# Mutating a minibinder against a KH domain-containing protein

The target was a KH domain-containing protein from Verrucomicrobiota.

Target sequence: MKIPSMQVVTDQIRSFIQYIAVQFIQHPEKAQLKVAELGPQKLRFKLVLEKSDVALLIGRNGFSASAIRAVMKAAAERASVQATLQIHSHEEEEEMLARESQH

Starting binder: SPKETISFAEEQRKLYGDGKPDIELLKKTHKDNIEAIELAKEGMSPEERKEFEKGALPKLQKLLEKRKKEIEELEAAQ

Co-folded model of the target and the binder:
Amino acid sequence: MKIPSMQVVTDQIRSFIQYIAVQFIQHPEKAQLKVAELGPQKLRFKLVLEKSDVALLIGRNGFSASAIRAVMKAAAERASVQATLQIHSHEEEEEMLARESQH
Amino acid sequence: SPKETISFAEEQRKLYGDGKPDIELLKKTHKDNIEAIELAKEGMSPEERKEFEKGALPKLQKLLEKRKKEIEELEAAQ
């Protein structure tokens, strides 16, 4: 039984997030997926979207975000990786980046 | 820490090649994502699986079927 590498796990999760998200959002041309390795066994995925598309993914019941997180958790656990998914608007991402650059 | 940003527009170009889709890549990606869902189900507790099968899974299955039909239509158009 073989544990997947970090790169394999990263690629699997990235592909899945994109595969599902593209089927819900209205503006895929403005969508970005950012990936950061925060530590040896810790990944952070950020899905940055138009504000209306954030609402579609999180919206009533939060169905699509919940499904994405469930599959992501299972894939990461197979490799003993902690993975999180943040879903932001472009405005929220710009605000966060501006705060980081002030320090 | 390494960081990577992926534009959905750039990924769509890889898959669809500006109107000339890479059918084999689309099929592989579809198969890999079906497998990801099945592996997730296998890793869930009985309670988690019941909740997943009641809520998210039927909706994921609709998306998978829609995507399968899209790939079949693109392949038939070649």

All structures and mutation effects were computed, not measured by experiment.

## 1. Phe8 to Met

For the Phe8 to Met mutant, predicted affinity held steady, and the starting design remained the current lead. In the binder's first helix, Phe8 had filled a patch including target Ala21, Val22, Ile25 and Leu47. Met reached only target Gln18, Val22 and Ala31 but kept the backbone hydrogen bond to Ala31, so a flexible hydrophobic side chain apparently sufficed.

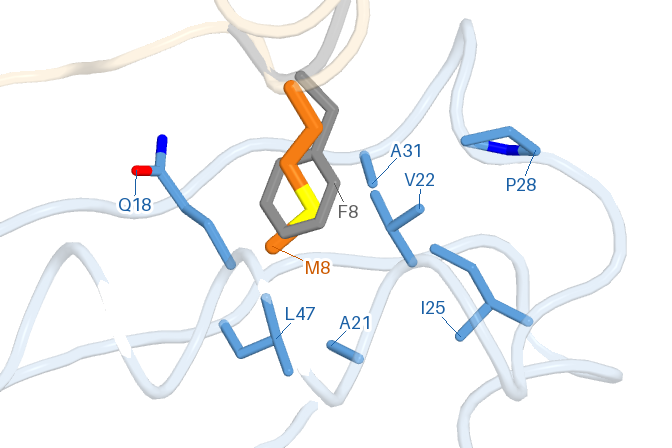
Phe8 to Met near target Val22, Ile25 and Ala31, with the old side chain gray, the new one orange and target residues blue. Dashes in these pictures mark polar contacts in a single prediction; the text goes by what most predictions agree on, which may be fewer bonds.

## 2. Pro2 to Ser, Glu4 to Lys, Leu63 to Phe

This triple mutant was predicted to bind less tightly than the current lead. Binder Glu4 had formed a backbone hydrogen bond with target Val35, Pro2 had grazed the same strand, and Leu63 had rested against target Ile20, Gln23 and Phe24. The mutant could not be placed reliably, leaving the cause unresolved.

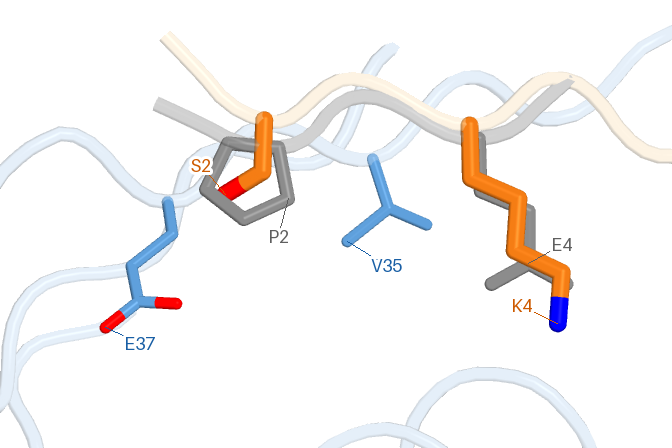
Glu4 to Lys and Pro2 to Ser beside target Val35 and Glu37.

## 3. Asn33 to His

The computed effect of Asn33 to His on affinity was beneficial, and this mutant became the current lead. In the binder's second helix, Asn had contacted target Phe16 and Tyr19. His lay against target Ser15 and Phe16, hydrogen bonding to the former and to the latter's backbone. Its small polar ring probably suited this mixed polar and aromatic surface. Binder Glu11 also gained a salt bridge to target Arg14.

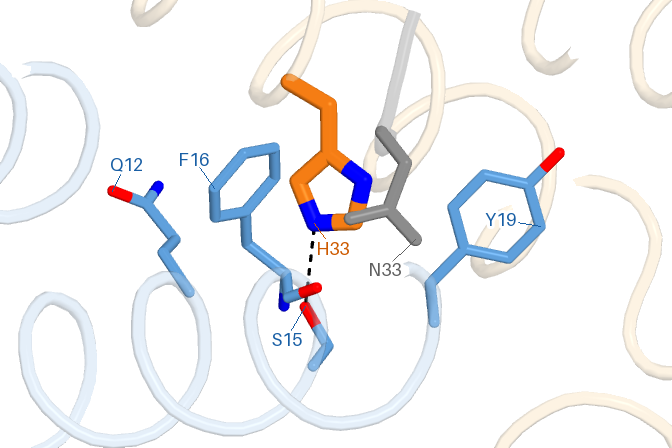
Asn33 to His among target Ser15, Phe16 and Tyr19.

## 4. Lys59 to Ser

Under Lys59 to Ser, modelled affinity moved sharply downward. Both residues touched target Phe63 from the binder's third helix, but only Lys hydrogen bonded to the backbone of target Gly62. Ser was probably too short to engage this patch fully.

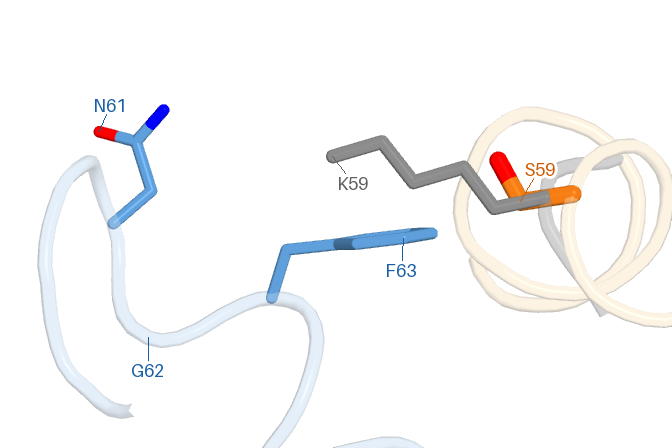
Lys59 to Ser near target Gly62 and Phe63.

## 5. Phe8 to Leu, Ala56 to Phe, Arg67 to Leu

Carrying these three mutations, the binder was greatly impaired in predicted binding. Binder Leu8 retained much of its patch, and Leu67 still met target Tyr19. Binder Phe56 reached target Phe24, Ala67 and Ile68, while binder positions 56, 59 and 60 all lost target Phe63. The new ring may have displaced the third helix, although its effect was not isolated.

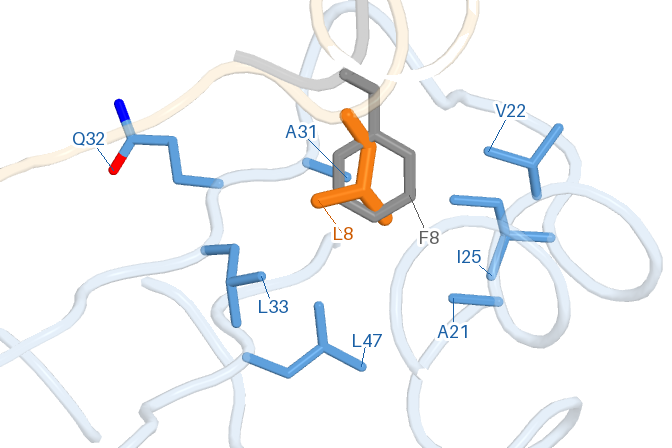
Phe8 to Leu among target Val22, Leu33 and Leu47.

## 6. Phe8 to Asn, Ala56 to Leu, Leu60 to Ala

For this combination, predicted affinity declined steeply, and no dependable binding arrangement emerged. Binder Leu60 had contacted target Phe16, Ile20 and Phe63, the last shared with binder Ala56. Shortening Leu60 while making position 8 polar plausibly weakened two hydrophobic anchors, though the larger residue at 56 could also have contributed.

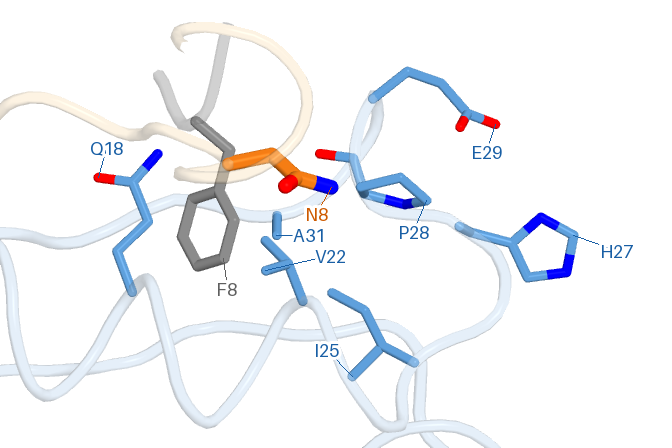
Phe8 to Asn, overlaid on the earlier design's pose, near target Val22, Ile25 and Pro28.

## 7. His33 to Tyr

The His33 to Tyr mutant was expected to bind far less tightly than the current lead. Its position on the target was uncertain, so new contacts could not be assigned. The longer Tyr ring may have been unable to reproduce the fit and hydrogen bonds of His at target Ser15 and Phe16.

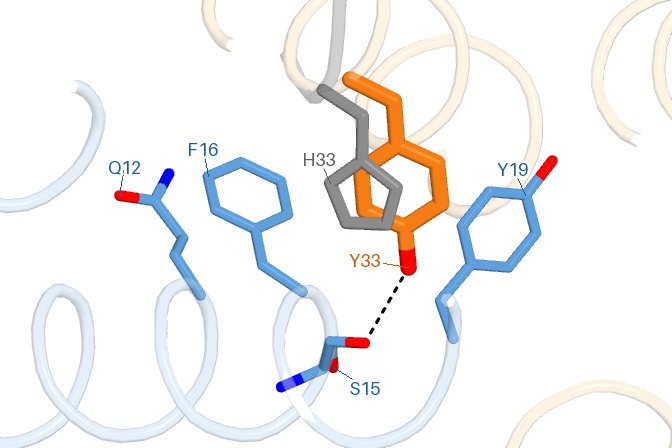
His33 to Tyr beside target Ser15, Phe16 and Tyr19.

## 8. Glu4 to Leu, Phe8 to Gln, His33 to Trp

The joint effect on computed affinity was strongly detrimental. The binder moved, and its positions 4 and 8 made no consistent contact, giving up a salt bridge to target Arg14 and the patch around target Val22, respectively. Binder Trp33 touched target Phe16 without the hydrogen bonds of His. Any of these losses could have mattered.

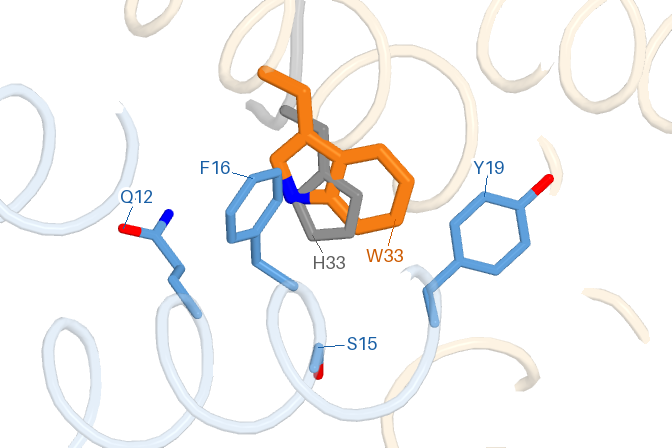
His33 to Trp near target Ser15, Phe16 and Tyr19.

## 9. Arg67 to Lys

Under Arg67 to Lys, predicted affinity moved downward. This third-helix position kept its charge and its contact with target Tyr19, so local contacts did not explain the decline. Farther away, binder Glu4 lost its salt bridge to target Arg14, and binder Asp32 left target Gln12.

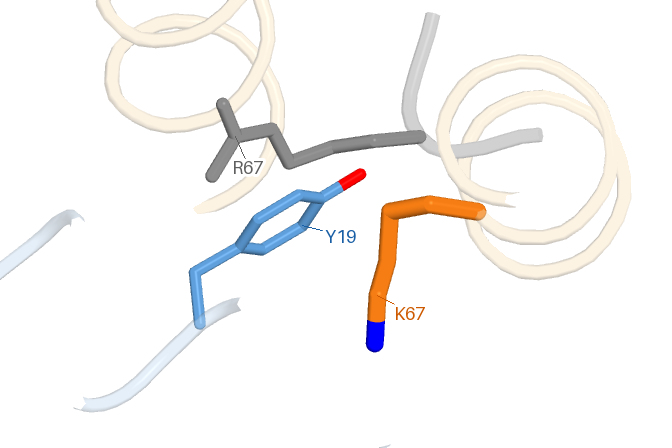
Arg67 to Lys beside target Tyr19.

## 10. Thr5 to Lys, Phe8 to Tyr, Gln12 to Asn

With these mutations, the binder was severely impaired in modelled binding. It sat differently, and its Lys5 made a backbone hydrogen bond to target Val35 in place of Thr's contacts with target Gln32 and Lys34. Binder Tyr8 only skimmed target Ala31, while binder position 12 stayed peripheral. The hydrophobic patch may have accommodated the Tyr hydroxyl poorly, but that was not tested alone.

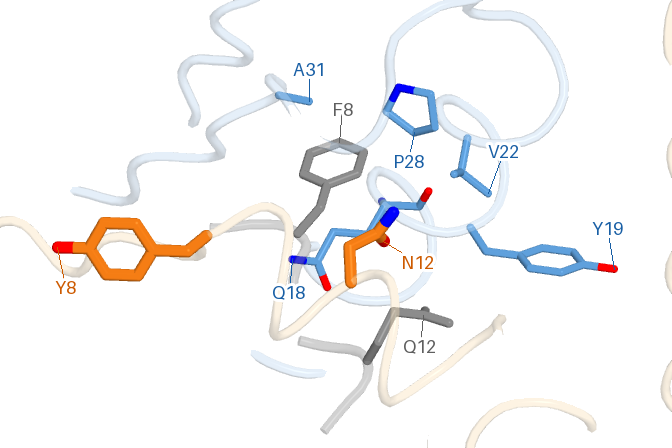
Phe8 to Tyr and Gln12 to Asn near target Gln18, Val22 and Ala31, with the old binder overlaid on the new pose.

## 11. Lys3 to Pro, His33 to Asn, Ala56 to Lys

For this mutant, expected affinity declined. Binder Pro3 removed a positive charge near target Arg44, Lys56 traded target Phe63 for Ser66 and Ala67, and Asn33 kept hydrogen bonds to target Ser15 and Phe16. The decline was consistent with undoing mutant 3, and suggested that His offered more than hydrogen bonding, though the other mutations may have contributed.

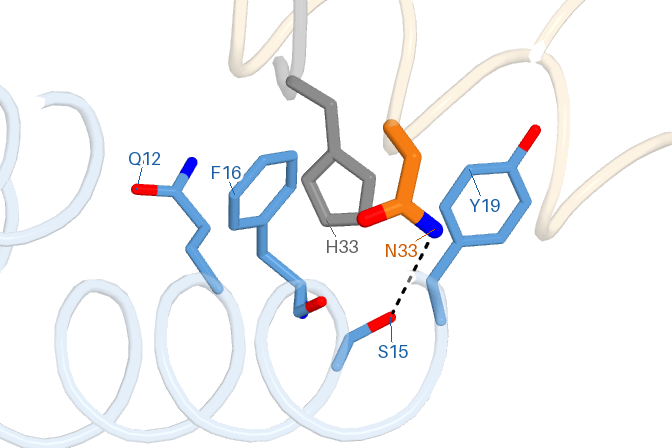
His33 to Asn among target Ser15, Phe16 and Tyr19.

## 12. Glu35 to Ile, Ile37 to Thr, Ala40 to Ile

This second-helix mutant was predicted to bind less tightly than the current lead. Binder Ile35 could not keep the salt bridge to target Arg78, Thr37 exchanged target Val71 for a hydrogen bond to target Tyr19, and Ile40 reached target Ile20 and Ala67. The binder also changed position, perhaps to accommodate the added bulk.

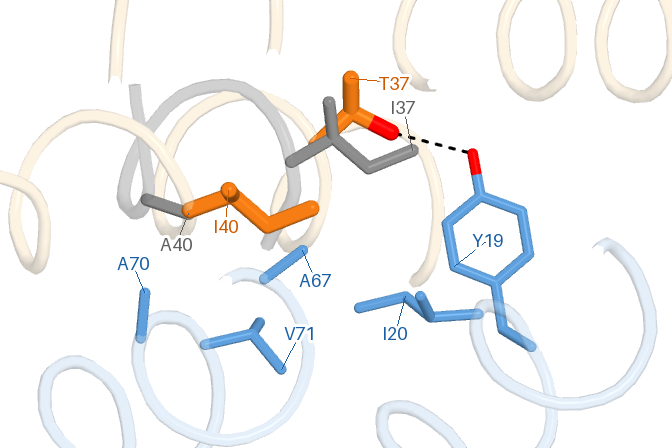
Ala40 to Ile and Ile37 to Thr near target Tyr19, Ile20 and Val71, with the old binder overlaid on the new pose.

## 13. Ala36 to Leu

The effect of Ala36 to Leu on predicted affinity was highly beneficial, and it joined His33 in the current lead. From the binder's second helix, Ala had reached only target Ala75. Leu also contacted target Gln12, Ile13, Phe16 and Val71, probably filling a largely hydrophobic gap between target helices. The gain came even though binder Glu4 lost its salt bridge to target Arg14.

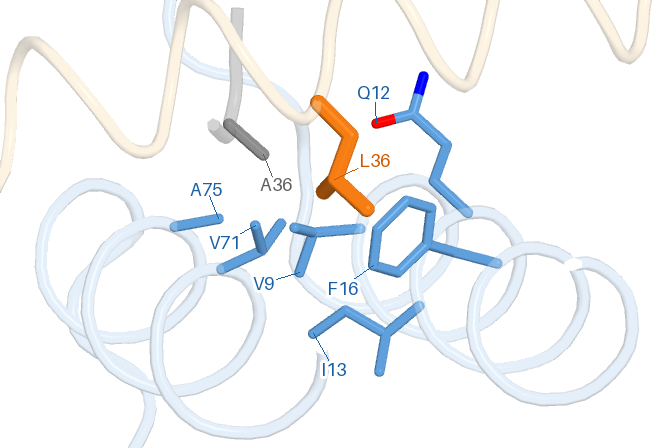
Ala36 to Leu among target Ile13, Phe16, Val71 and Ala75.

## 14. Leu39 to Ala

Under Leu39 to Ala, computed affinity hardly moved, and the current lead kept Leu. One helical turn from position 36, binder Leu39 had touched target Met1, Pro4, Ala75 and Arg78, whereas Ala made only glancing contact. These interactions probably lay at the rim, where burial was worth less.

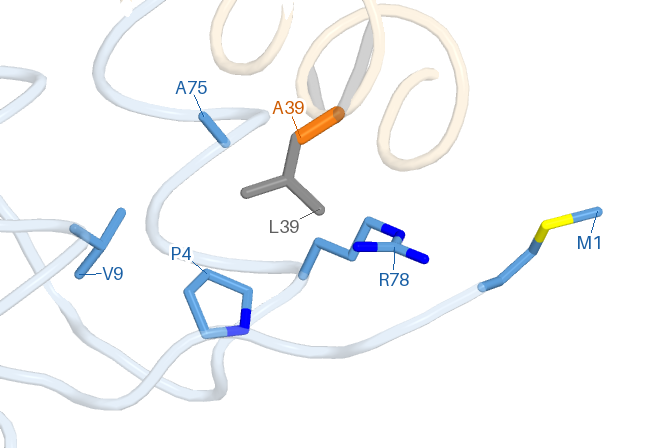
Leu39 to Ala near target Met1, Pro4, Ala75 and Arg78.

## 15. Thr5 to Lys

Carrying Thr5 to Lys alone, the binder was greatly impaired in predicted binding. On the binder's short strand, Thr had contacted target Gln32 and Lys34, and Lys kept only the latter. Replacing a branched, strand-favoring residue and putting a positive charge beside a target lysine were both plausible costs.

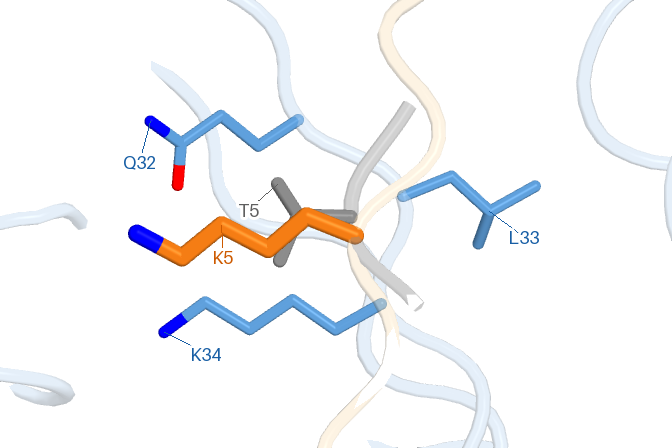
Thr5 to Lys beside target Gln32, Leu33 and Lys34.

## 16. Ser1 to Asn, Ile6 to Tyr, Arg67 to Gln

For this mutant, predicted affinity improved, and all three mutations entered the current lead. Binder Tyr6 kept the contact with target Arg14 and the backbone hydrogen bond to target Leu33, and also reached target Val35. Binder Asn1 lost Ser's hydrogen bond to target Glu37, Gln67 stayed on target Tyr19, and binder Lys66 gained a hydrogen bond to target Gln23. The broader Tyr ring may have helped, but no single mutation could be credited.

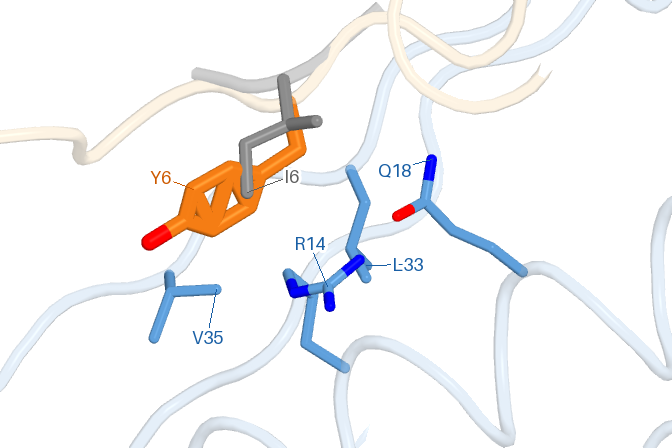
Ile6 to Tyr near target Arg14, Leu33 and Val35.

## 17. Tyr6 to Ile, His33 to Asn, Gln67 to Arg

With these three starting residues restored, the binder was expected to bind far less tightly than the current lead. Binder Ile6 lost target Val35, Asn33 hydrogen bonded to target Ser15 without nestling against it, and Arg67 still met target Tyr19. Binder Leu36 also lost target Ile13, suggesting that its fit depended on the surrounding interface.

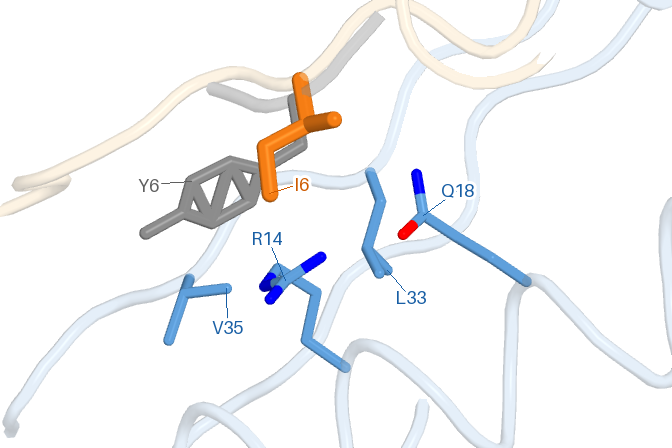
Tyr6 to Ile near target Arg14, Leu33 and Val35.

## Final design and target preferences

Mutant 16 was the best overall, carrying Ser1 to Asn, Ile6 to Tyr, Asn33 to His, Ala36 to Leu and Arg67 to Gln. Its interface was modelled with confidence, and its predicted binding far exceeded that of the starting design.

Final binder: NPKETYSFAEEQRKLYGDGKPDIELLKKTHKDHIELIELAKEGMSPEERKEFEKGALPKLQKLLEKQKKEIEELEAAQ

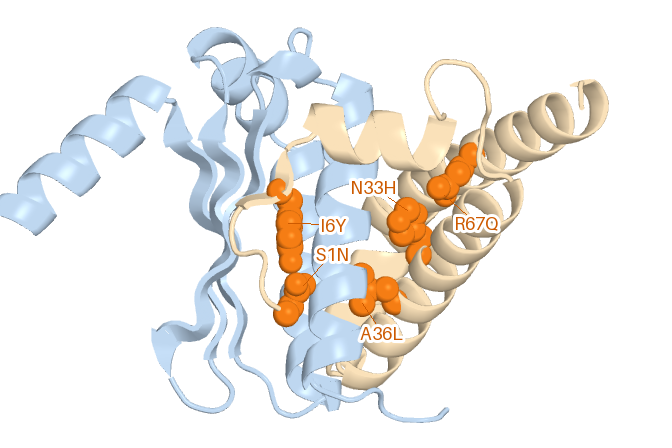
The final complex, with the target pale blue, the binder pale orange and side chains changed from the start as orange spheres.

The predictions favored a second binder helix with Leu36 reaching between target Ile13, Phe16 and Val71, and a compact polar ring, His33, against target Ser15 and Phe16. Binder Leu39 was dispensable. They also favored a short binder strand paired with the target's, carrying Thr5 and perhaps Tyr6, followed by hydrophobic Phe or Met at position 8. In the third binder helix, long Lys59 was preferred beside target Phe63, while support for small Ala56, hydrophobic Leu60 and neutral Gln67 came only from combined mutations.

Single mutants argued against Lys at binder positions 5 and 67, Tyr at 33 and Ser at 59. Less certainly, the predictions disfavored polar side chains at 8, Trp at 33 and added bulk at 40 or 56.